# Antibody Fv substitutions against an archaeal adenine phosphoribosyltransferase

The target is adenine phosphoribosyltransferase from Candidatus Methanomethylophilaceae archaeon.

Target sequence: MEEIVKKGDYLALFSDAGAYEETMKGYMGMFDREVFDVILVSDKASSMFAAVLADRFKKCLIFDPKDVCKGCKVLIMADSLGDGQCLKKTAEAVEAQGGEVLRIGCIVEKSSEGARKSKLLRPYPFEALVLI

Starting Fv, with heavy (HC) and light (LC) chains each numbered sequentially: VH: EVQLVESGGALVQPGRSLRLSCAASGFDIEDSSMHWVRQAPGKGLEWVSGIYPFDSSTGYADSVKGRFTISRDNAKNSLYLQVNSLRAEDTALYYCVKARFIILSGGRLVYYFDYWGQGTLVTVSS VL: DIVMTQFPLSLPVTPGEPASISCRSSQSLDHDDIHQLLDWYLQKPGQSPQLLIYLASRLFSGVPDRFSGSGSGTDFTLKISRVEAEDVGVYYCMQTKSPPTFGQGTRLEIK

Predicted structure:
């Protein structure tokens, strides 16, 4: 998994059975404590994983914050976390629709790009499967 | 909702055996690293054993190696610890523990304990 | 085994004041320059342990941000910026470099 993620070709995670298994088990552990209503995702690779996860959790998948219902508990998925600015905007858009952001889950966090140091995502729990 | 319910703790004489069980719900134990951690009365925490995802490899603390066996039944979503040749120093509250993993550079899997059961008490006394 | 030593073993605090708990390992817990293989747990009276911090500095979901962790190499610190009554309990560090080992615990008490 880590070698594929370092190359930035996240779709290749589907072509390697071991990497796919690591990714899916990682996501299952990341989200199994959450009582959520919907998964919000827009990135290509994360959207494909989100579809599998939505089936396993028996939950709906959405692709635009505008589709968030008032009072909905939302998991946000993305391919990567750099400085966190894009994900902050997505989380704020969810809140603007009256949703609650329970967690932000990424395939990879680029730890040196400083999302945790800057505290930009502070009100939102966020995690990644791979740290580089 | 994650739940871990331990059972099988009892008062037993030294040299006897017990089988500890942990019934899991709200997640599939196949997808997680599962562990046993114990706490002697009035003492600190001691990791006992773990079973890992993917290859179901196992690990044991030196103090229990050769006497304890960790296993799981994915169909029943249950974790087990067979505890043989019990000694007075094995007296403890035994926690069933769920762990998540993160992957670091070089492919190292790192586990942290994100949910703990309430424990089952094993007392070894003559 | 990697030996984990905590200091102090007992920490009486006044509510609203900061607290600091130290943990030392017998070997470096560095994985790389920015990731350290150490976790912090809290056991409140009569409860099971709960995760506070993983990878030395990463706050676990739902943990108040008055908790923070730092350190590298063999020396690690857990800080509480303002102690509240609900923070009473025993704090444990745990290394994850090898088969896990815990520190002996630090009991945080209200004066």
């Amino acid at each position: 998994m880590e070698e594929i993620v370092k190359k930035g070709d996240y779709l290749a995670l589907f072509s390697d059975a071991g990497a796919y298994e690591e990714t899916m088990k990682g996501y299952m552990g990341m989200f199994d404590r959450e009582v959520f209503d919907v998964i919000l995702v827009s990135d290509k690779a994360s959207s494909m994983f989100a579809a599998v996860l939505a089936d396993r959790f028996k939950k709906c998948l959405i692709f635009d914050p505008k589709d968030v219902c008032k009072g909905c508990k939302v998991l946000i998925m993305a391919d990567s976390l750099g400085d966190g600015q894009c994900l902050k905007k997505t989380a704020e858009a969810v809140e603007a629709q009256g949703g609650e952001v329970l967690r932000i889950g990424c395939i990879v966090e680029k730890s040196s790009e400083g999302a945790r140091k800057s505290k930009l995502l502070r009100p939102y729990p966020f995690e990644a499967l791979v740290l580089i | 909702e994650v739940q871990l319910v331990e059972s099988g703790g009892a008062l037993v004489q030294p040299g006897r055996s017990l089988r500890l069980s942990c019934a899991a719900s709200g997640f599939d134990i196949e997808d997680s690293s599962m562990h046993w951690v114990r706490q002697a009365p009035g003492k600190g925490l001691e990791w006992v054993s773990g079973i890992y995802p993917f290859d179901s490899s196992t690990g044991y603390a030196d103090s229990v190696k050769g006497r304890f066996t960790i296993s799981r039944d994915n169909a029943k979503n249950s974790l087990y610890l067979q505890v043989n040749s019990l000694r007075a120093e094995d007296t403890a509250l035994y926690y069933c523990v769920k762990a998540r993993f993160i992957i670091l550079s070089g492919g190292r899997l790192v586990y942290y304990f994100d949910y703990w059961g309430q424990g089952t008490l094993v007392t070894v006394s003559s | 085994d990697i030996v984990m030593t905590q200091f102090p073993l007992s920490l009486p605090v006044t509510p609203g004041e900061p607290a600091s708990i130290s943990c030392r390992s017998s070997q470096s817990l560095d994985h790389d320059d920015i990731h350290q293989l150490l976790d912090w747990y809290l056991q409140k009276p009569g409860q099971s342990p709960q995760l506070l911090i993983y990878l030395a500095s990463r706050l676990f979901s739902g943990v108040p941000d008055r908790f923070s962790g730092s350190g590298s190499g063999t020396d690690f610190t857990l800080k509480i910026s303002r102690v509240e009554a609900e923070d009473v309990g025993v704090y444990y560090c745990m290394q994850t470099k090898s088969p896990p080992t815990f520190g002996q615990g630090t009991r945080l008490e209200i004066k």

All structures, and all judgments of whether a change strengthens, weakens or maintains binding, come from computation rather than measurement.

## Step 1: HC Gly106 to Lys and HC Gly107 to Ser

In the starting design, which serves as the first reference, these adjacent CDR-H3 glycines only graze target Glu2. Replacing them with Lys and Ser reduces predicted binding.

Both new residues remain marginal to Glu2, and the lysine forms no salt bridge with it. HC Asp114 also loses its backbone hydrogen bond to target Arg33. The loop may depend on glycine's conformational freedom, although the two substitutions cannot be assessed separately. Neither is kept.

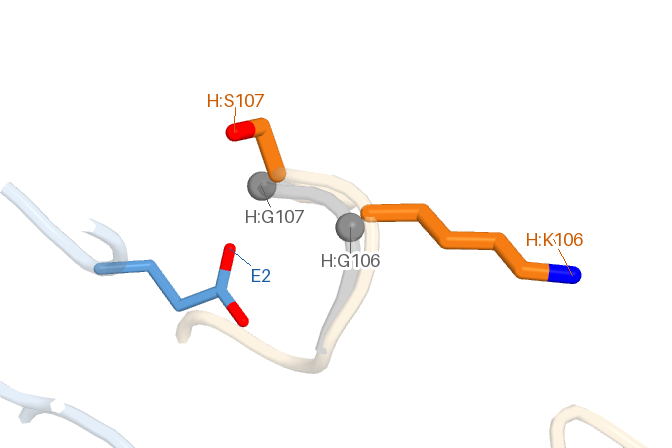
HC Gly106 to Lys and HC Gly107 to Ser near target Glu2, with old side chains in gray, new ones in orange and target residues in blue. Each close-up shows one of several predicted models, with close polar atoms joined by dashes; the text follows the consensus of the predictions, so the two can differ.

## Step 2: HC Gly107 to Met

HC Gly107, with its faint contact to target Glu2, now changes alone to Met. The variant scores far below the reference.

HC Met107 makes a backbone hydrogen bond to Glu2, and HC Tyr115 and LC Phe60 come to rest against target Arg33. However, HC Ile103 no longer packs against Glu2, and the HC Asp114 backbone bond to Arg33 is again lost. Together with step 1, this suggests that a side chain here disturbs the seating of CDR-H3. The glycine stays.

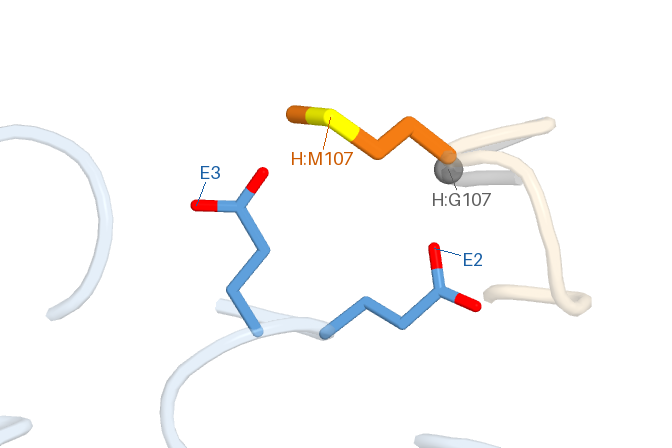
HC Gly107 to Met, shown with target Glu2 and Glu3.

## Step 3: HC Asp31 to Trp and HC Arg100 to Thr

HC Asp31 in CDR-H1 lies against target Lys25 and forms a salt bridge with it. HC Arg100 in CDR-H3 packs against target Gly29 and Met30, hydrogen-bonds to the Gly29 backbone and pairs with Glu127, though it also sits near the like-charged Arg103. Introducing Trp and Thr is expected to hurt binding severely.

HC Trp31 contacts target Lys25 and Met28, whereas the short HC Thr100 scarcely reaches Gly29 and Arg33. Target Arg33 gains packing from HC Tyr115 but loses its bond to HC Asp114. Removing two salt bridges at once is a plausible cause, and the pair is discarded.

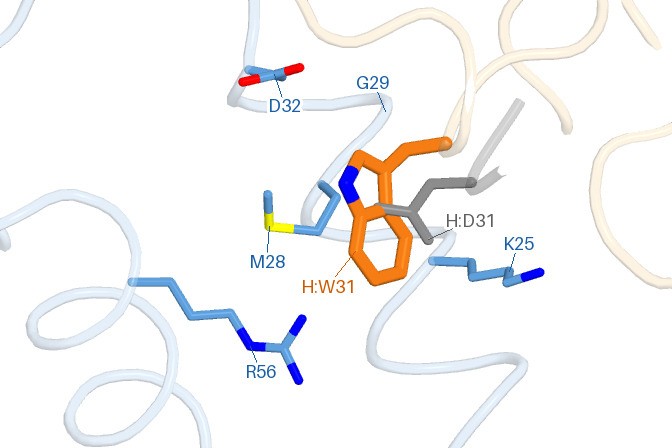
HC Asp31 to Trp, shown with target Lys25, Met28, Gly29, Asp32 and Arg56.

## Step 4: HC Tyr115 to Leu and LC Arg58 to Lys

HC Tyr115 only brushes target Arg33. LC Arg58 in CDR-L2 forms a salt bridge with target Glu109, hydrogen-bonds to Ser111, and packs against Leu131 and the like-charged Arg116. With Leu and Lys in their places, the design underperforms in silico.

HC Leu115 packs against Arg33, and LC Lys58 preserves the arginine's contacts except for the hydrogen bond to Ser111. LC Ile34 also loses contact with that serine. A branched guanidinium group may serve Glu109 and Ser111 together better than a single amine can, but the leucine could share responsibility. The reference stands.

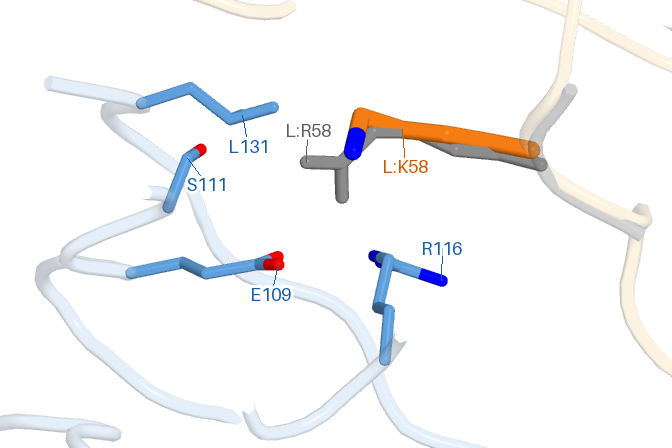
LC Arg58 to Lys, shown with target Glu109, Ser111, Arg116 and Leu131.

## Step 5: HC Asp31 to Tyr

HC Asp31, the salt-bridge partner of target Lys25, is exchanged for Tyr with no accompanying substitution. Predicted binding is reduced.

The tyrosine packs against target Lys25 and Met28 and hydrogen-bonds to Arg56. HC Pro53 gains a backbone hydrogen bond to Lys25, while HC Phe54 loses contact with target Glu21. The added contacts apparently do not make up for the lost charge pair, so Asp is retained.

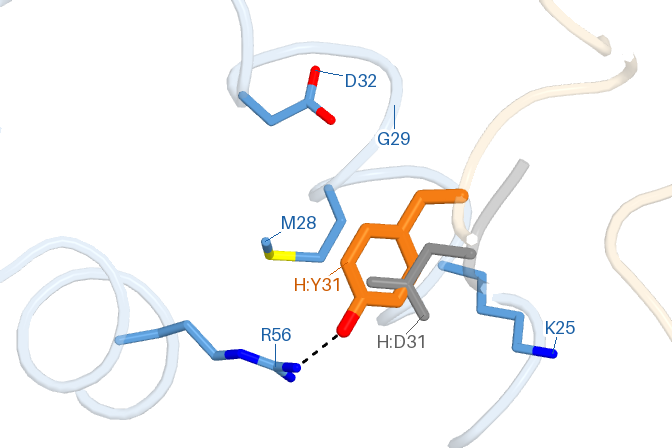
HC Asp31 to Tyr, shown with target Lys25, Met28, Gly29, Asp32 and Arg56.

## Step 6: HC Phe54 to Leu

HC Phe54 in CDR-H2 rests on the helical target residues Glu21, Glu22 and Lys25. The Leu variant is inferior by the score and is set aside.

Leucine still touches Glu22 and Lys25 but not Glu21. Farther away, the hydrogen bond from LC Ser61 to target Arg103 disappears. The broad aromatic ring probably covers the aliphatic portions of these charged side chains more fully.

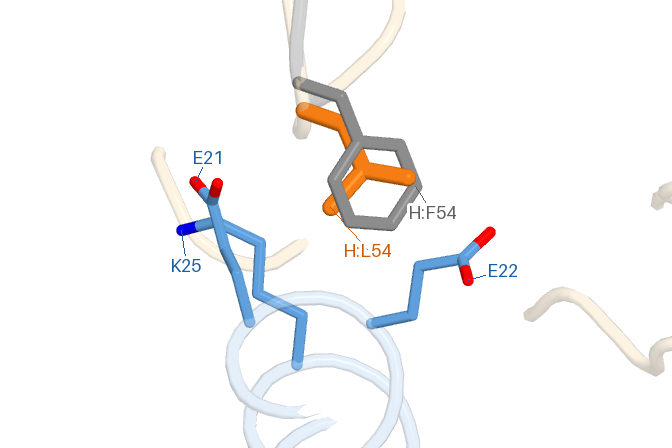
HC Phe54 to Leu, shown with target Glu21, Glu22 and Lys25.

## Step 7: HC Glu30 to Ser and HC Ser105 to Glu

HC Glu30 in CDR-H1 makes a backbone hydrogen bond to target Lys25, and HC Ser105 in CDR-H3 lies at the fringe of target Glu2 and Leu131. Substituting Ser and Glu, respectively, improves predicted binding, and this design becomes the reference.

HC Ser30 preserves the backbone bond. HC Glu105 forms a salt bridge with target Lys6, packs against Lys6 and Ile132, and makes a main-chain hydrogen bond with Leu131. The longer, acidic side chain seems well suited to reaching Lys6, although the step does not isolate its contribution.

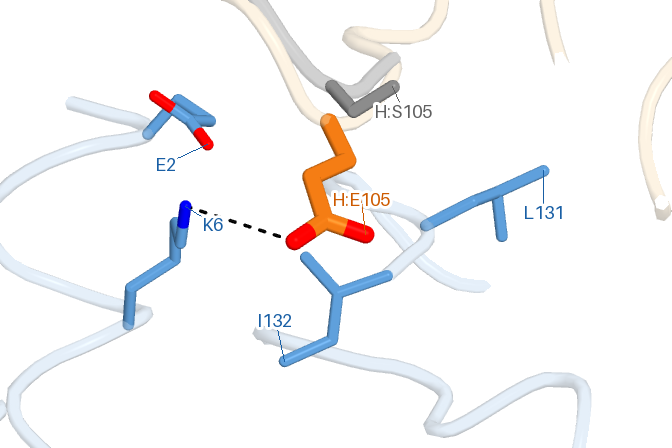
HC Ser105 to Glu, shown with target Glu2, Lys6, Leu131 and Ile132.

## Step 8: HC Phe54 to Leu

HC Phe54, still covering target Glu21, Glu22 and Lys25, is changed to Leu in the new reference. The variant scores below that reference.

Contact with Glu21 is again lost, this time without changes elsewhere. That strengthens the inference that the ring's local coverage matters, and Phe remains.

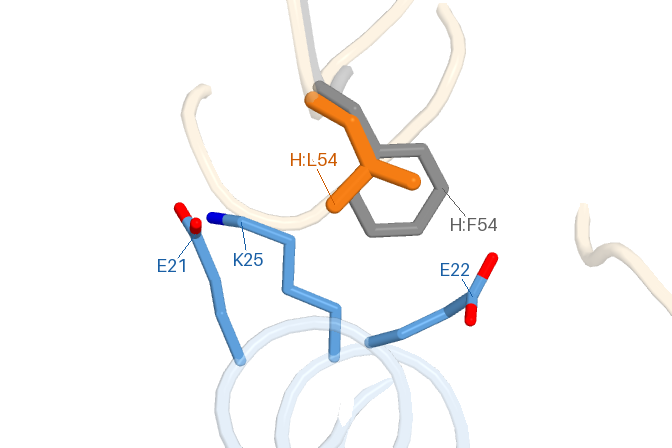
HC Phe54 to Leu, drawn beside target Glu21, Glu22 and Lys25.

## Step 9: HC Phe54 to Leu and HC Glu105 to Ser

The Leu substitution at HC Phe54, over target Glu21, Glu22 and Lys25, is combined with a return to Ser at HC Glu105, which engages target Lys6, Leu131 and Ile132. The combination is expected to hurt binding and is not adopted.

HC Leu54 once more misses Glu21, and HC Asp31 stops packing against Lys25. HC Ser105 keeps the main-chain bond with Leu131 but gives up Lys6 and Ile132, so that bond does not require glutamate. Because the leucine is unfavorable by itself, the cost of the reversion remains uncertain.

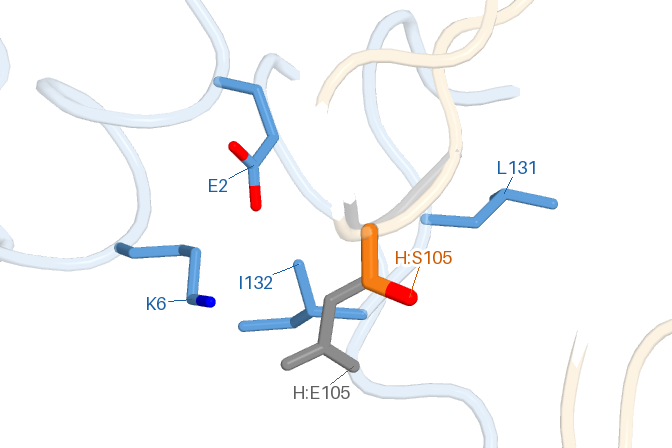
HC Glu105 to Ser, shown with target Glu2, Lys6, Leu131 and Ile132.

## Step 10: HC Gly106 to Glu

In the current reference, HC Gly106 makes a backbone hydrogen bond to target Glu2. Placing Glu here lowers predicted binding.

The new residue has only slight contact with Glu2, and neighboring HC Glu105 loses its main-chain bond with Leu131. Charge repulsion may contribute, but the lysine-containing variant of step 1 also underperforms, so a backbone preference for glycine fits both results better. Gly is kept.

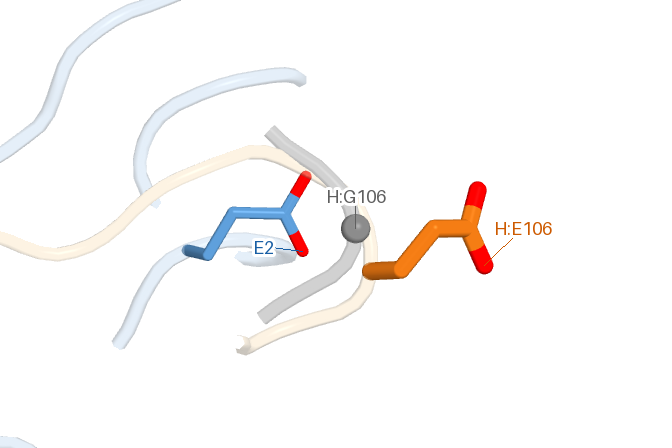
HC Gly106 to Glu, shown with target Glu2.

## Step 11: LC Ile34 to Pro and LC Ser61 to Thr

LC Ile34 in CDR-L1 packs against target Ser112 in this reference, and LC Ser61 in CDR-L2 hydrogen-bonds to target Arg103. The Pro and Thr variant is far inferior by the score and is dropped.

The complex cannot be modelled with confidence, so no new contacts can be assigned. Proline could distort CDR-L1, or threonine's extra methyl group could crowd its surroundings, but both explanations are conjecture.

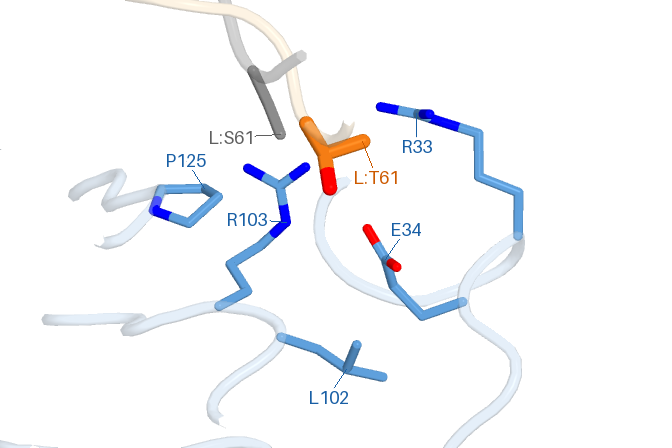
LC Ser61 to Thr, shown with target Arg33, Glu34, Leu102, Arg103 and Pro125.

## Step 12: HC Ser32 to Phe and LC Pro100 to Tyr

Neither HC Ser32 in CDR-H1 nor LC Pro100 in CDR-L3 has a consistent contact with the target. With Phe and Tyr at these positions, the design outperforms the reference in silico and replaces it.

HC Phe32 packs against target Met28 and Gly29, where the absence of a glycine side chain may leave room for a ring. LC Tyr100 remains off the interface. HC Arg100 is no longer close to the like-charged target Arg103, while packing is lost between HC Phe27 and target Asp32 and between LC Ile34 and target Ser112. The new hydrophobic contact is the likeliest benefit, but an indirect effect of the tyrosine cannot be excluded.

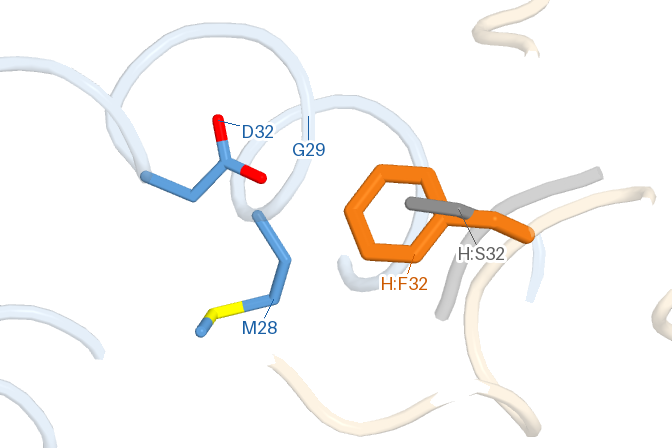
HC Ser32 to Phe, shown with target Met28, Gly29 and Asp32.

## Step 13: LC Phe60 to Gly

LC Phe60 in CDR-L2 has only a glancing contact with target Arg33. Changing it to Gly is expected to help binding, and the substitution is carried into the reference.

The glycine has no lasting target contact, but HC Asp114 gains a salt bridge with Arg33. Removing the ring probably frees the arginine to approach the aspartate, so trimming one chain can benefit a contact made by the other.

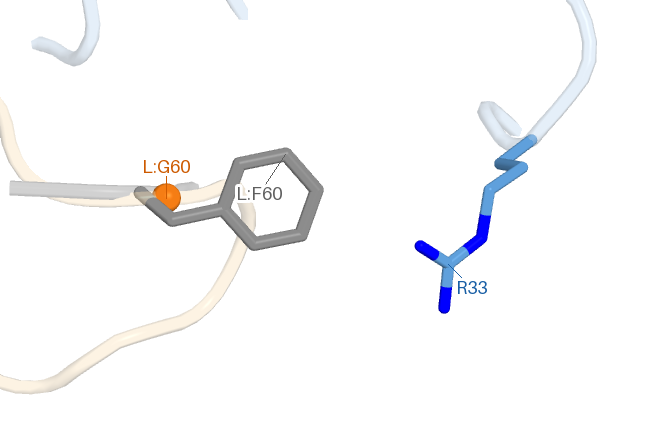
LC Phe60 to Gly, shown with target Arg33.

## Step 14: HC Asp31 to Tyr and LC Ser61 to Glu

HC Asp31 packs and pairs with target Lys25, while LC Ser61 hydrogen-bonds to target Arg103. Replacing them with Tyr and Glu sharply reduces predicted binding.

HC Tyr31 again contacts Lys25, Met28 and Arg56 at the expense of the salt bridge. LC Glu61 pairs with Arg103 but lies near the like-charged target Glu34. HC Lys98 loses its salt bridge with target Asp32 and approaches Arg33, while HC Phe32 and HC Phe101 lose packing with target Met28 and Glu22, respectively. One new charge pair seems unable to offset these disruptions. The glutamate's own share is unresolved, and neither substitution is kept.

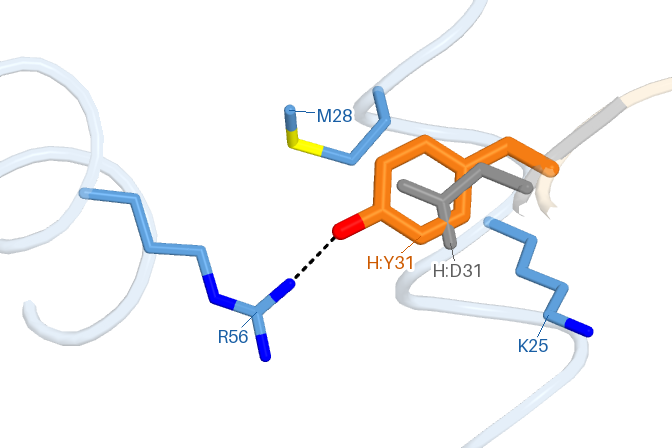
HC Asp31 to Tyr, shown with target Lys25, Met28 and Arg56.

## The resulting design

The best design is that of step 13, which scores far above the starting Fv and has a confidently predicted interface. It carries HC Glu30 to Ser, HC Ser32 to Phe, HC Ser105 to Glu, LC Phe60 to Gly and LC Pro100 to Tyr.

Final sequence: VH: EVQLVESGGALVQPGRSLRLSCAASGFDISDFSMHWVRQAPGKGLEWVSGIYPFDSSTGYADSVKGRFTISRDNAKNSLYLQVNSLRAEDTALYYCVKARFIILEGGRLVYYFDYWGQGTLVTVSS VL: DIVMTQFPLSLPVTPGEPASISCRSSQSLDHDDIHQLLDWYLQKPGQSPQLLIYLASRLGSGVPDRFSGSGSGTDFTLKISRVEAEDVGVYYCMQTKSPYTFGQGTRLEIK

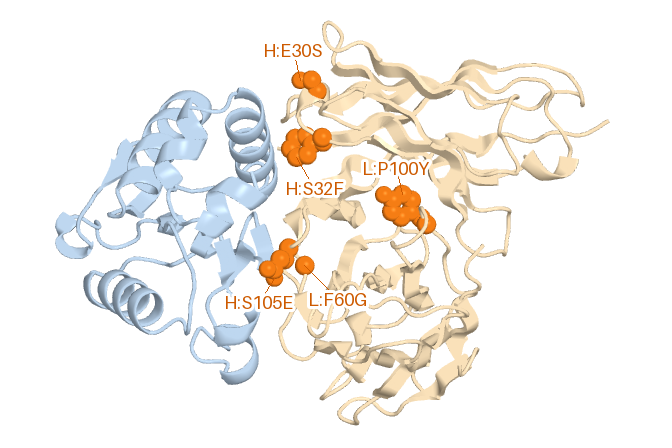
The whole final complex, with the target in pale blue, the Fv in pale orange and side chains that differ from the start as orange spheres.

## What the predictions favor

Along the target helix spanning Glu21 to Gly29, the predictions favor aromatic packing from HC Phe54, HC Phe32 and HC Phe101, with an acidic HC Asp31 facing Lys25. At the target's C-terminal end, hydrophobic HC Ile102, Ile103 and Leu104 cover Val130 and Leu131, supported by main-chain hydrogen bonds, although these three positions are never varied. The adjoining loop appears to suit an acid at HC position 105, within reach of target Lys6, and glycines at HC positions 106 and 107.

Complementary charges complete the modelled interface. HC Lys98, HC Arg100 and HC Asp114 pair with target Asp32, Glu127 and Arg33, respectively, and LC Arg58 and LC Asp65 pair with target Glu109 and Arg122. LC His35 and LC Arg58 hydrogen-bond to target Ser111, and the small, neutral LC Ser61 does so to target Arg103.

The predictions disfavor trading the Lys25 salt bridge for aromatic bulk, shrinking HC Phe54 to Leu, adding side chains to the CDR-H3 glycines, and keeping a ring at LC position 60 beside target Arg33. Changes at HC Arg100, LC Ile34, LC Arg58 and LC Ser61 also warrant caution, though each underperforms only as part of a pair.